# A minibinder against a bacterial DUF3368 domain

The binder covered a largely helical surface of a bacterial DUF3368 domain-containing protein. This surface ran from a cluster of arginines, across a patch of isoleucines and leucines, to an acidic and polar rim. All structures and binding outcomes here were computational predictions, and none was measured.

Target sequence: MIAVSDTSPVNYLLLIDQIDLLPRLFQQIIIPDVVRKEMLDPLAPPALQQWITHPPSWLTVQTVSGVDTTLNALDPGEQAAITLAQTLPADLLIIDERLGRRVASDRGIPIIGTLGILDDAASQGLIELADAIARLQQTNFRISRRIIQTLLENRA

Starting binder, 65 residues: NDEDEDDAFIIKYLILKLIEKSKRKAELMKLFDEYKYSNDFDKLLKLFRFVKRVVKEEEEEEKKQ

Predicted structure:
Amino acid sequence: MIAVSDTSPVNYLLLIDQIDLLPRLFQQIIIPDVVRKEMLDPLAPPALQQWITHPPSWLTVQTVSGVDTTLNALDPGEQAAITLAQTLPADLLIIDERLGRRVASDRGIPIIGTLGILDDAASQGLIELADAIARLQQTNFRISRRIIQTLLENRA
Amino acid sequence: NDEDEDDAFIIKYLILKLIEKSKRKAELMKLFDEYKYSNDFDKLLKLFRFVKRVVKEEEEEEKKQ
């Protein structure tokens, strides 16, 4: 399974010490070069900047051309990630942002967010979902109480 | 509204994951299609619990085989 990722899922998986789930769940993880540059931004979290400076061997960075002008409402990382997911094609796009999810879904691109990655990993016995959600709640990642309850009930 | 869309996305993900496991996949996908554009959390939660019950009953029947 080949996945393309946007910045946000990588950021939050790194912040909760679960970035190594990606090579355990997917054969290949690809980010657009634009997404790599977002991670190097001086305002990005220092841990993310440091991590992408010395990237793991399982991460592929790819330059994207031919971004469709109908994507102009999205930020550049999302534009590149959607374009790359279509042109490879990727089996999955890992993306958290609402508008990007909506656009990708409308284009028939299979999508998953950070919470879906954690739920899938828990289903495979790789993590404890409650612990991962608790760590994620210590970041600025937004999760509603009713969704936390639903995810945890699904596992019980 | 924005929070509803985020929550709806997650519940729909859970529903689809359950449907993939079911022997009644085609039937349940047809039912899901009626809700795929909804952001109504209560309706989606009811669908999720229904599909979860179908899958659980299928698993219980397999254990009796």
């Amino acid at each position: 399974m080949i996945a393309v990722s946007d910045t946000s899922p990588v950021n939050y998986l790194l912040l909760i010490d679960q970035i190594d789930l990606l090579p355990r769940l997917f054969q290949q993880i690809i980010i657009p070069d634009v997404v790599r540059k977002e991670m190097l931004d001086p305002l990005a979290p220092p841990a993310l900047q440091q991590w992408i400076t010395h990237p793991p061997s399982w991460l592929t960075v790819q330059t994207v051309s031919g971004v469709d002008t109908t994507l102009n409402a999205l930020d550049p990382g999302e534009q590149a990630a959607i374009t790359l997911a279509q042109t490879l094609p990727a089996d999955l796009l890992i993306i958290d942002e609402r508008l990007g999810r909506r656009v990708a879904s409308d284009r028939g691109i299979p999508i998953i967010g950070t919470l879906g990655i954690l739920d899938d990993a828990a289903s495979q016995g790789l993590i404890e979902l409650a612990d991962a959600i608790a760590r994620l709640q210590q970041t600025n990642f937004r999760i509603s109480r009713r969704i936390i309850q639903t995810l945890l009930e699904n596992r019980a | 509204n924005d929070e509803d869309e985020d929550d709806a996305f997650i519940i729909k993900y859970l529903i689809l994951k359950l449907i993939e496991k079911s022997k009644r996949k085609a039937e349940l996908m047809k039912l899901f299609d009626e809700y795929k554009y909804s952001n109504d959390f209560d309706k989606l939660l009811k669908l999720f619990r229904f599909v979860k019950r179908v899958v659980k009953e299928e698993e219980e029947e397999e254990k009796k085989q």

The binder's helix 1 lay along this surface, with its acidic N-terminal end facing the target's R98, R101, R102, R142 and R146. Helix 3 ran beside the target's T150, E153 and N154. A script chose the mutations, and each mutant was compared with the template, meaning the best design up to that point. Mutations always refer to the binder.

## The contact faces of helices 1 and 3

The first mutant combined D2→G and F9→G. D2 had formed a salt bridge and a backbone hydrogen bond with the target's R98, while F9 rested against R101 and I111. This variant was predicted to lose much of its affinity. G2 only grazed R98, G9 made no lasting contact, and the binder's I10 came away from L115 and L151. Losing charge pairing, packing or helix stability could each have contributed.

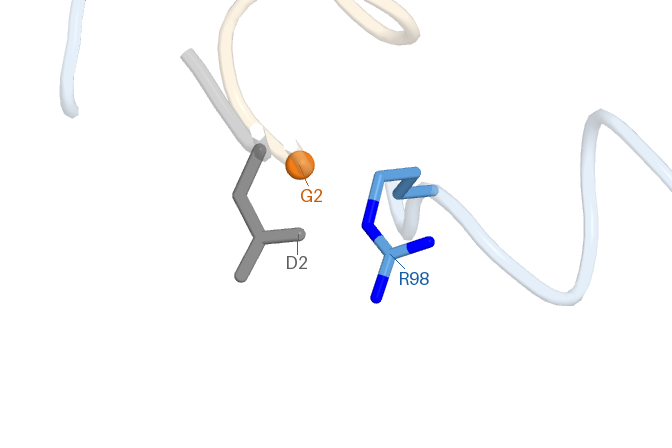
D2→G beside target R98, with the old side chain gray, the new one orange and target residues blue. Dashes in these pictures mark polar contacts in a single prediction; the description keeps to bonds found in a majority of the models.

E3→K came with F48→H. E3 had only brushed the target's R98, S144 and R146, and F48 had packed against T150 and N154. The modelled outcome was essentially no change, and the template stayed. K3 remained peripheral, while H48 left T150 but hydrogen-bonded to N154, perhaps trading some packing for a polar contact.

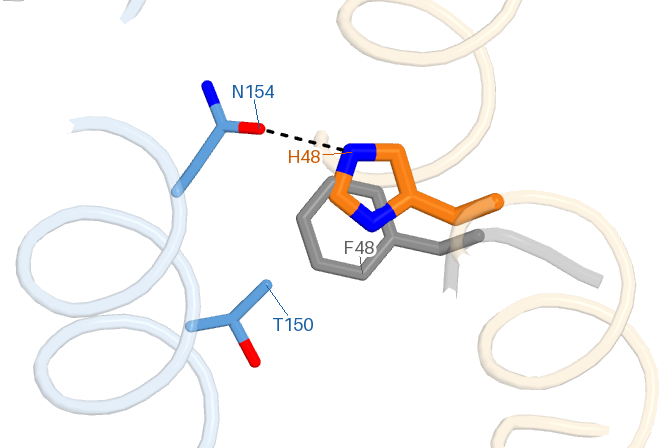
F48→H with target T150 and N154.

Next came Y13→H and V54→T. Y13 had lain against the target's I112, G116 and D119, hydrogen-bonding to the G116 backbone, and V54 had no regular contact. The pair was a predicted upgrade to binding and became the template. H13 kept I112 and G116 and hydrogen-bonded to D120, while the binder's F9 gained I112 and G113. The smaller ring may have let helix 1 settle better, though an indirect effect of T54, still off the interface, could not be excluded.

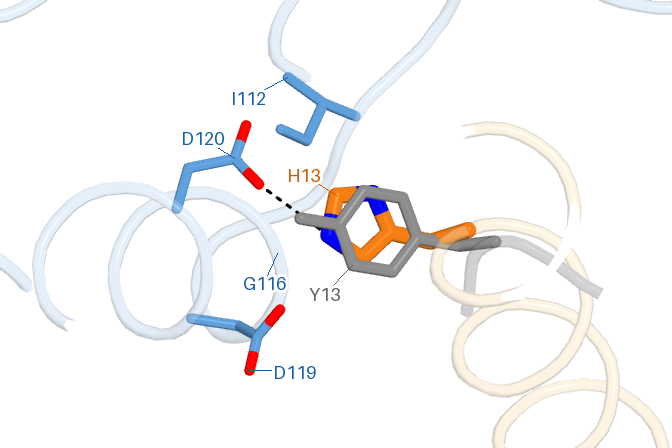
Y13→H among target I112, G116, D119 and D120.

L45→K and K52→R changed helix 3, where L45 had grazed the target's T150 and K52 had hydrogen-bonded to N154. In the models, the pair appeared to compromise binding severely. K45 packed on T150, and R52 bonded to the backbone of L151 and E153 but sat near the like-charged R155. The pose shifted, breaking the binder's D6 away from R101. Added positive charge or repulsion from R155 may have contributed.

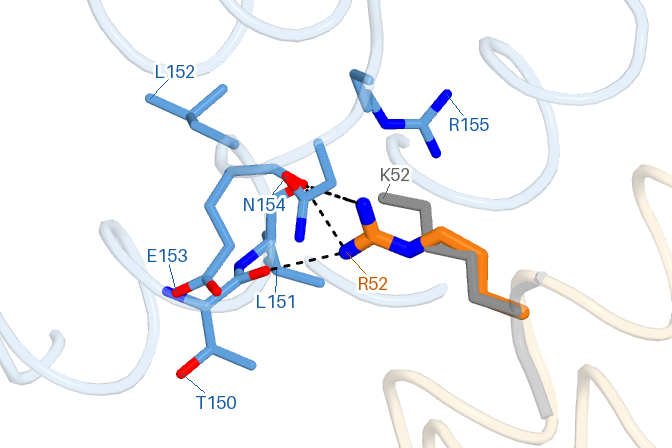
K52→R near target L151, E153, N154 and R155, with the old binder overlaid on the new pose.

## Helix 1, from the arginines to the hydrophobic patch

D7→L replaced a residue that hydrogen-bonded to the target's S144, formed a salt bridge with R146, and packed against R146 and I147. The variant was predicted to keep its affinity and was not adopted. L7 gave up the polar bonds but lay against R146, I147 and T150, so hydrophobic packing plausibly made up the difference.

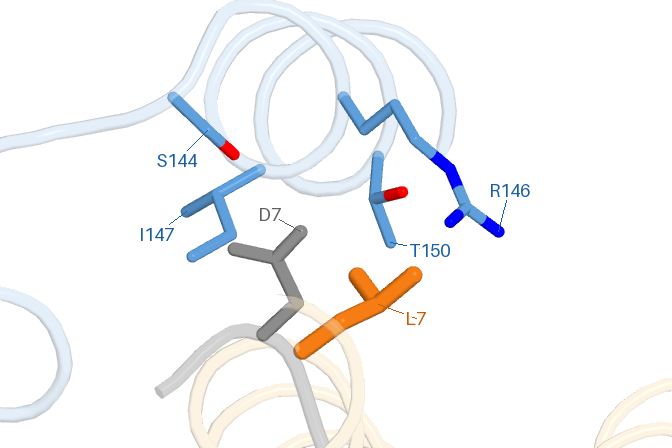
D7→L with target S144, R146, I147 and T150.

D7→Q altered the same contacts with S144, R146 and I147, together with F48→H, where the phenylalanine rested on the target's N154. The computed outcome was a large loss. Q7 kept only the packing on R146 and I147, and H48 again hydrogen-bonded to N154. Since H48 had been tolerated in an earlier pair, suspicion fell on glutamine, which offered neither aspartate's charge nor leucine's hydrophobicity, but it was not tested alone.

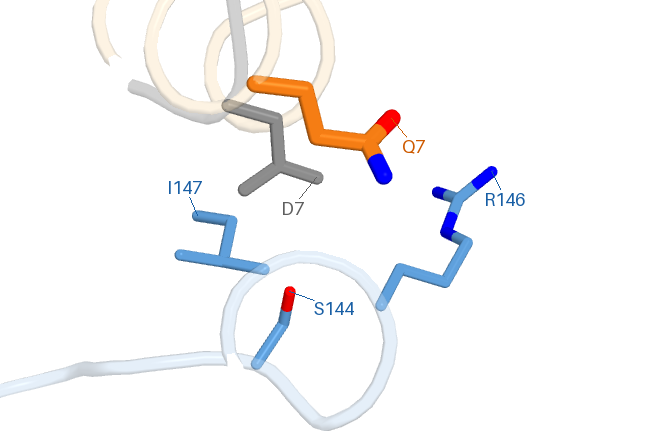
D7→Q with target S144, R146 and I147.

D6→E lengthened a side chain that formed salt bridges with the target's R98 and R101. It was a downgrade to predicted binding. E6 held only R101, and the binder's D2 lost its backbone hydrogen bond to R98. With the charge unchanged, the likely cause was a carboxylate placed too far out to serve both arginines.

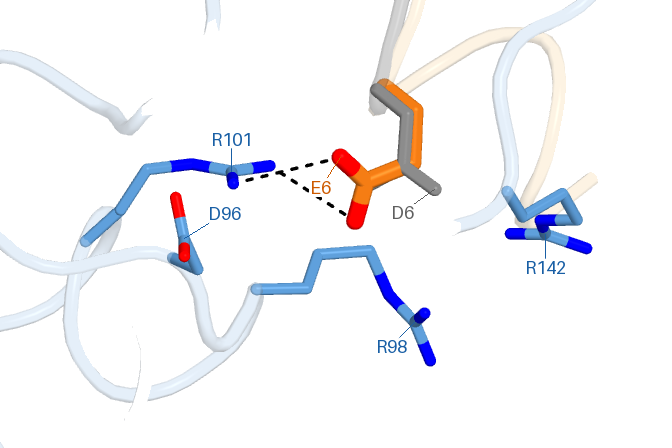
D6→E among target D96, R98, R101 and R142.

D7→I was paired with F9→Q. D7 had engaged the target's S144, R146 and I147, and F9 had covered R101, I111, I112 and G113. The pair appeared to weaken predicted binding greatly. No reliable pose emerged, so the new contacts could not be read. A polar amide seemed a poor substitute for the buried ring, but the branched isoleucine might also have fitted badly.

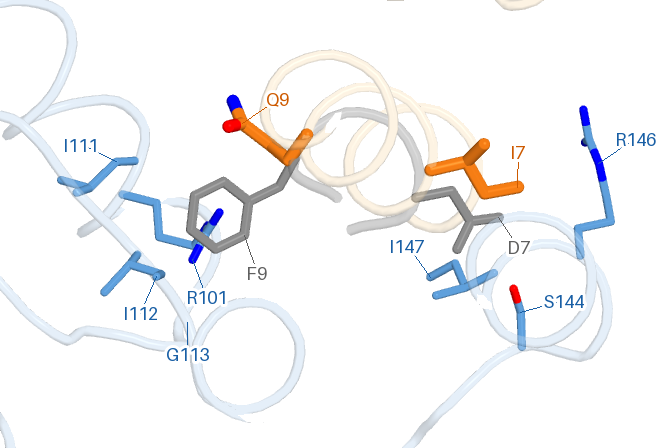
D7→I and F9→Q with target R101, I111, I112, G113, S144, R146 and I147.

E5→S and K17→R altered opposite ends of the helix's contact face. E5 had packed against the target's R98 and R102 and paired with the charge of R102, while K17 bridged D119 and D120 and hydrogen-bonded to S123. The variant was predicted to lose a great deal of affinity. The pose moved, leaving S5 hydrogen-bonded to R102 and R17 against I112, paired only with D120. Weaker charge pairing at either end could have let the helix slide.

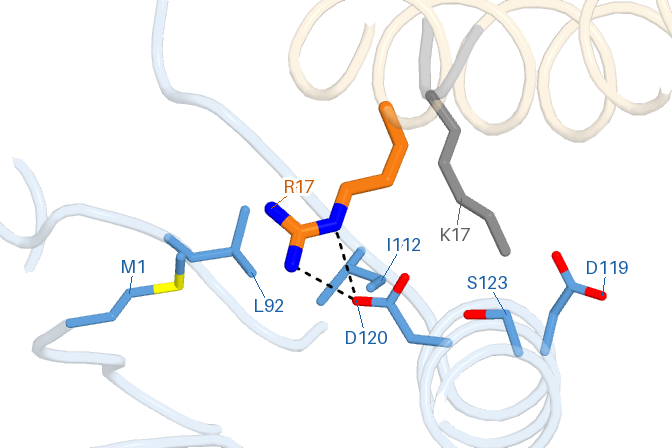
K17→R near target I112, D119, D120 and S123.

D7→E came with L14→R. D7 had held the target's S144, R146 and I147, and L14 had rested on L151. The modelled outcome was a heavy loss. E7 kept the R146 salt bridge but dropped S144. R14 bonded to the backbone of T150 and L151 and paired with D119, which the binder's K17 gave up. These new bonds may not have repaid the cost of crowding a charge against L151, though E7 could also have contributed.

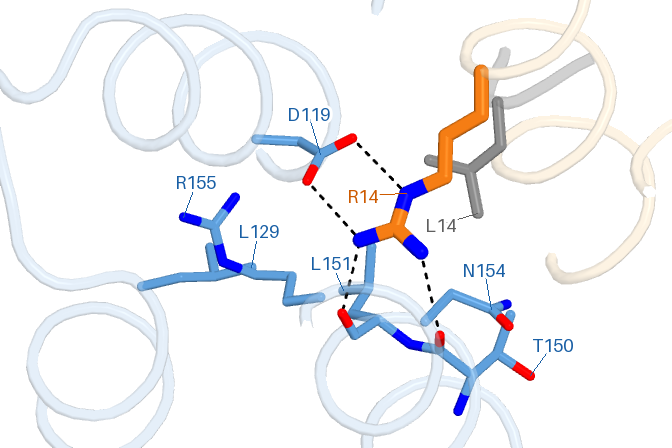
L14→R near target D119, T150, L151 and N154.

E5→F replaced the glutamate that lay against the target's R98 and R102 and formed a salt bridge with the latter. This was a major downgrade in the predictions. F5 still packed against both arginines but could not pair with their charge, which suggested that the carboxylate mattered more here than surface coverage.

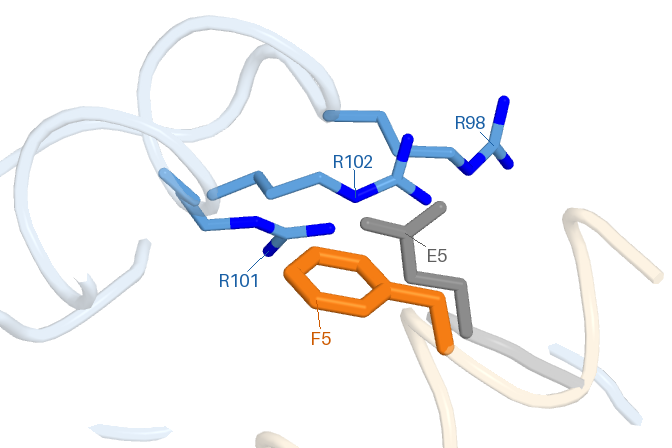
E5→F with target R98, R101 and R102.

F9→L changed only the ring that covered the target's R101, I111, I112 and G113. It appeared to compromise computed binding badly. L9 touched R102 instead, and the binder's I10 lost L115 and L151. Hydrophobicity alone was apparently insufficient, and the need for a broad, flat ring would also fit the earlier glycine and glutamine mutants.

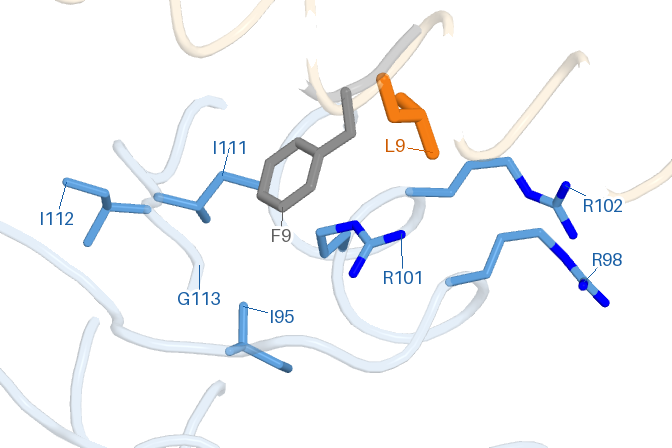
F9→L near target R101, R102, I111, I112 and G113.

## The polar rim and the arginine cluster

I10→V was combined with L18→N. I10 had nestled against the target's L115, I147 and L151, whereas L18 had no persistent contact. The variant was predicted to gain affinity, and both mutations entered the template. V10 kept the same partners, N18 hydrogen-bonded to N154, and the binder's L14 gained T150 and N154. Closer seating over the smaller valine, the new hydrogen bond, or both could have explained the gain.

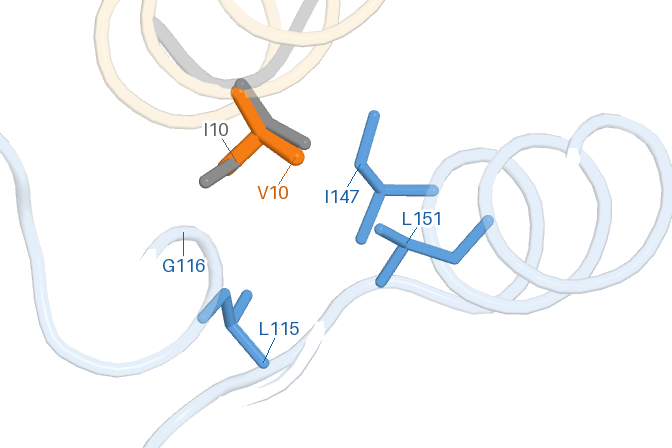
I10→V with target L115, G116, I147 and L151.

R49→M replaced the helix 3 arginine that formed a salt bridge with the target's E153. The predicted outcome was a loss. M49 found no steady partner, and the binder's L14 and N18 both let go of N154. The salt bridge had probably helped hold this edge of the binder against the rim.

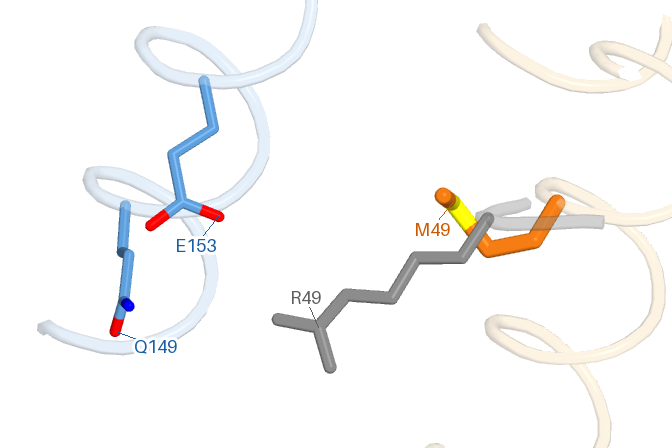
R49→M near target Q149 and E153.

F48→Q exchanged a ring that now lay across the target's T150, E153 and N154. It counted as a downgrade to modelled binding. Q48 hydrogen-bonded to N154 but lost the packing, and the binder's N18 and R49 lost their bonds to the rim. Histidine had kept some packing here in the neutral E3→K pair, so a ring seemed more useful than a hydrogen bond alone.

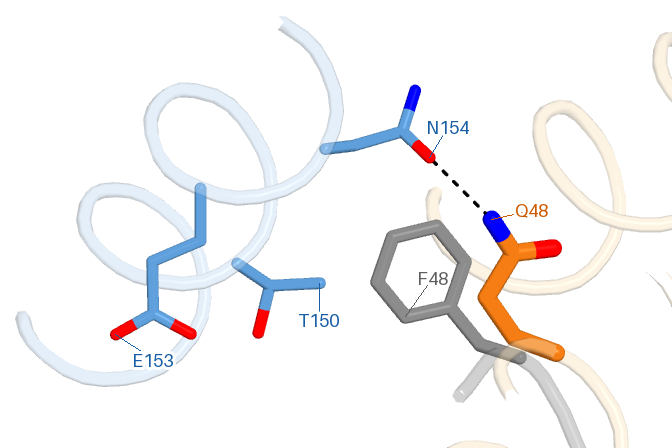
F48→Q with target T150, E153 and N154.

D6→S came with K52→S. In this template D6 formed salt bridges with the target's R98, R101 and R142, and K52 hydrogen-bonded to the N154 backbone. The pair appeared to cut predicted binding sharply. The serines only skimmed R101 and N154, respectively. Given the sensitivity to D6→E, losing that carboxylate was a plausible main cause, although the two mutations were not separated.

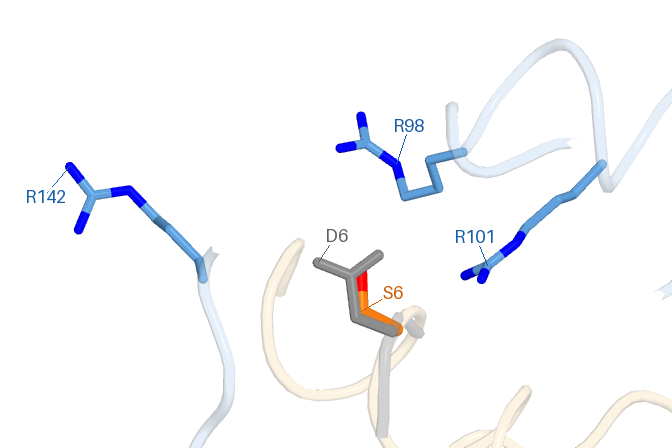
D6→S among target R98, R101 and R142.

E3→L and E5→K replaced two acidic residues. E3 had paired with the target's R142, and E5 had paired with R102 while packing on R98. The variant was predicted to lose much of its affinity. L3 scarcely reached R142, K5 kept only the R98 packing, and the binder's D6 and D7 lost their salt bridges to R98 and R146. A lysine facing the arginines probably unsettled the network, consistent with the other mutants lacking E5.

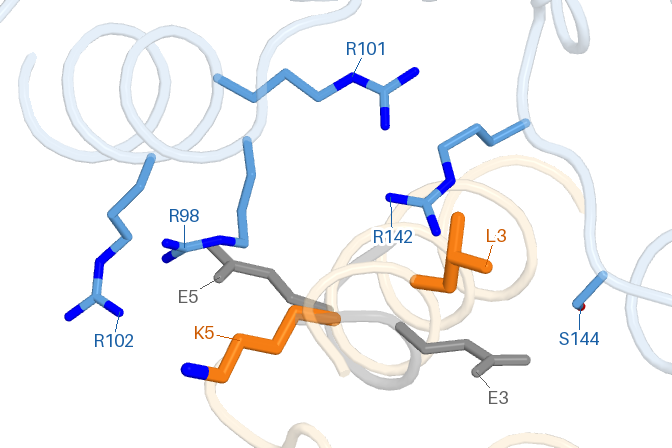
E3→L and E5→K with target R98, R101, R102, R142 and S144.

L45→Y enlarged a residue that had made only glancing contact with the target's T150. The computed outcome was an improvement, and the mutant became the template. Y45 packed against T150 and E153 and hydrogen-bonded to E153, while the binder's L14 gained D119. Tyrosine likely suited this rim because its ring spanned the gap and its hydroxyl could meet a polar partner.

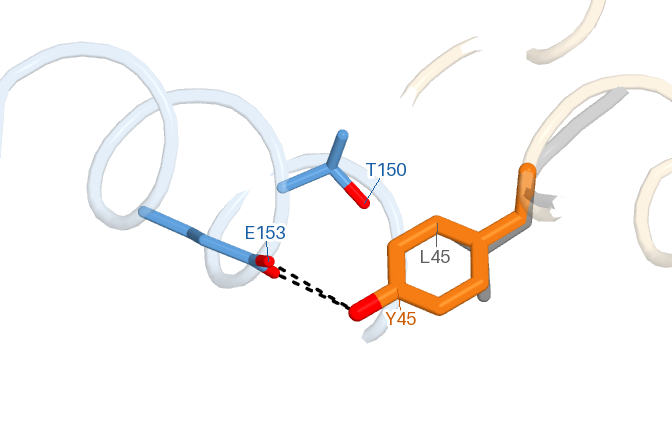
L45→Y with target T150 and E153.

K52→R was then tried alone, replacing the lysine bonded to the backbone of the target's N154. It was neutral for predicted binding, so K52 stayed. R52 bonded to the backbone of E153 and A156 and packed against E153 and N154, apparently an even exchange. This pointed toward L45→K as the problem in the earlier pair, though the template had since changed.

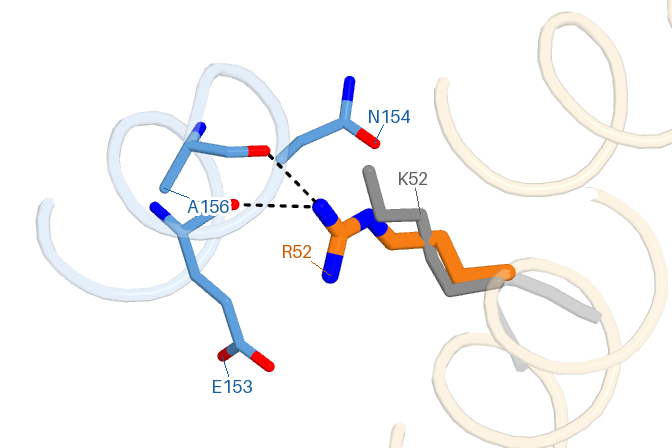
K52→R with target E153, N154 and A156.

## The whole interface

The best design was the L45→Y mutant, which also carried I10→V, Y13→H, L18→N and V54→T. Its predicted binding was far better than that of the starting binder, and its interface was modelled with confidence.

Final sequence: NDEDEDDAFVIKHLILKNIEKSKRKAELMKLFDEYKYSNDFDKLYKLFRFVKRTVKEEEEEEKKQ

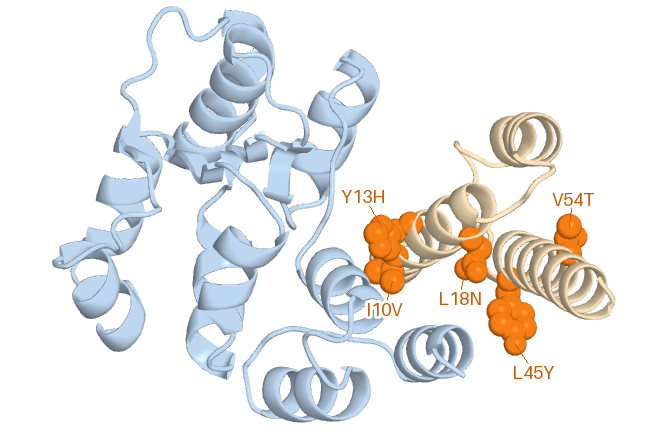
The final complex, with the target pale blue, the binder pale orange and side chains that differ from the start as orange spheres.

Against the target's arginine cluster, the predictions favored an acidic start to helix 1, especially glutamate at binder position 5 and the shorter aspartate at 6. Position 7 accepted aspartate or leucine over R146 and I147. In the centre, they favored phenylalanine at 9 over I111 to G113 and a compact hydrophobic residue at 10 against L115, I147 and L151. H13 and K17 faced the target's D120, with L14 on L151 and N18 bonded to N154, although these were only tested in pairs.

Along the rim, the predictions favored tyrosine at binder position 45, a ring at 48, arginine at 49 for the target's E153, and lysine or arginine at 52. They argued against removing or reversing the charge at 5, changing the reach of 6, shrinking the ring at 9, or trading packing at 48 for a lone hydrogen bond. More tentatively, they also disfavored positive charges at 14 and 45.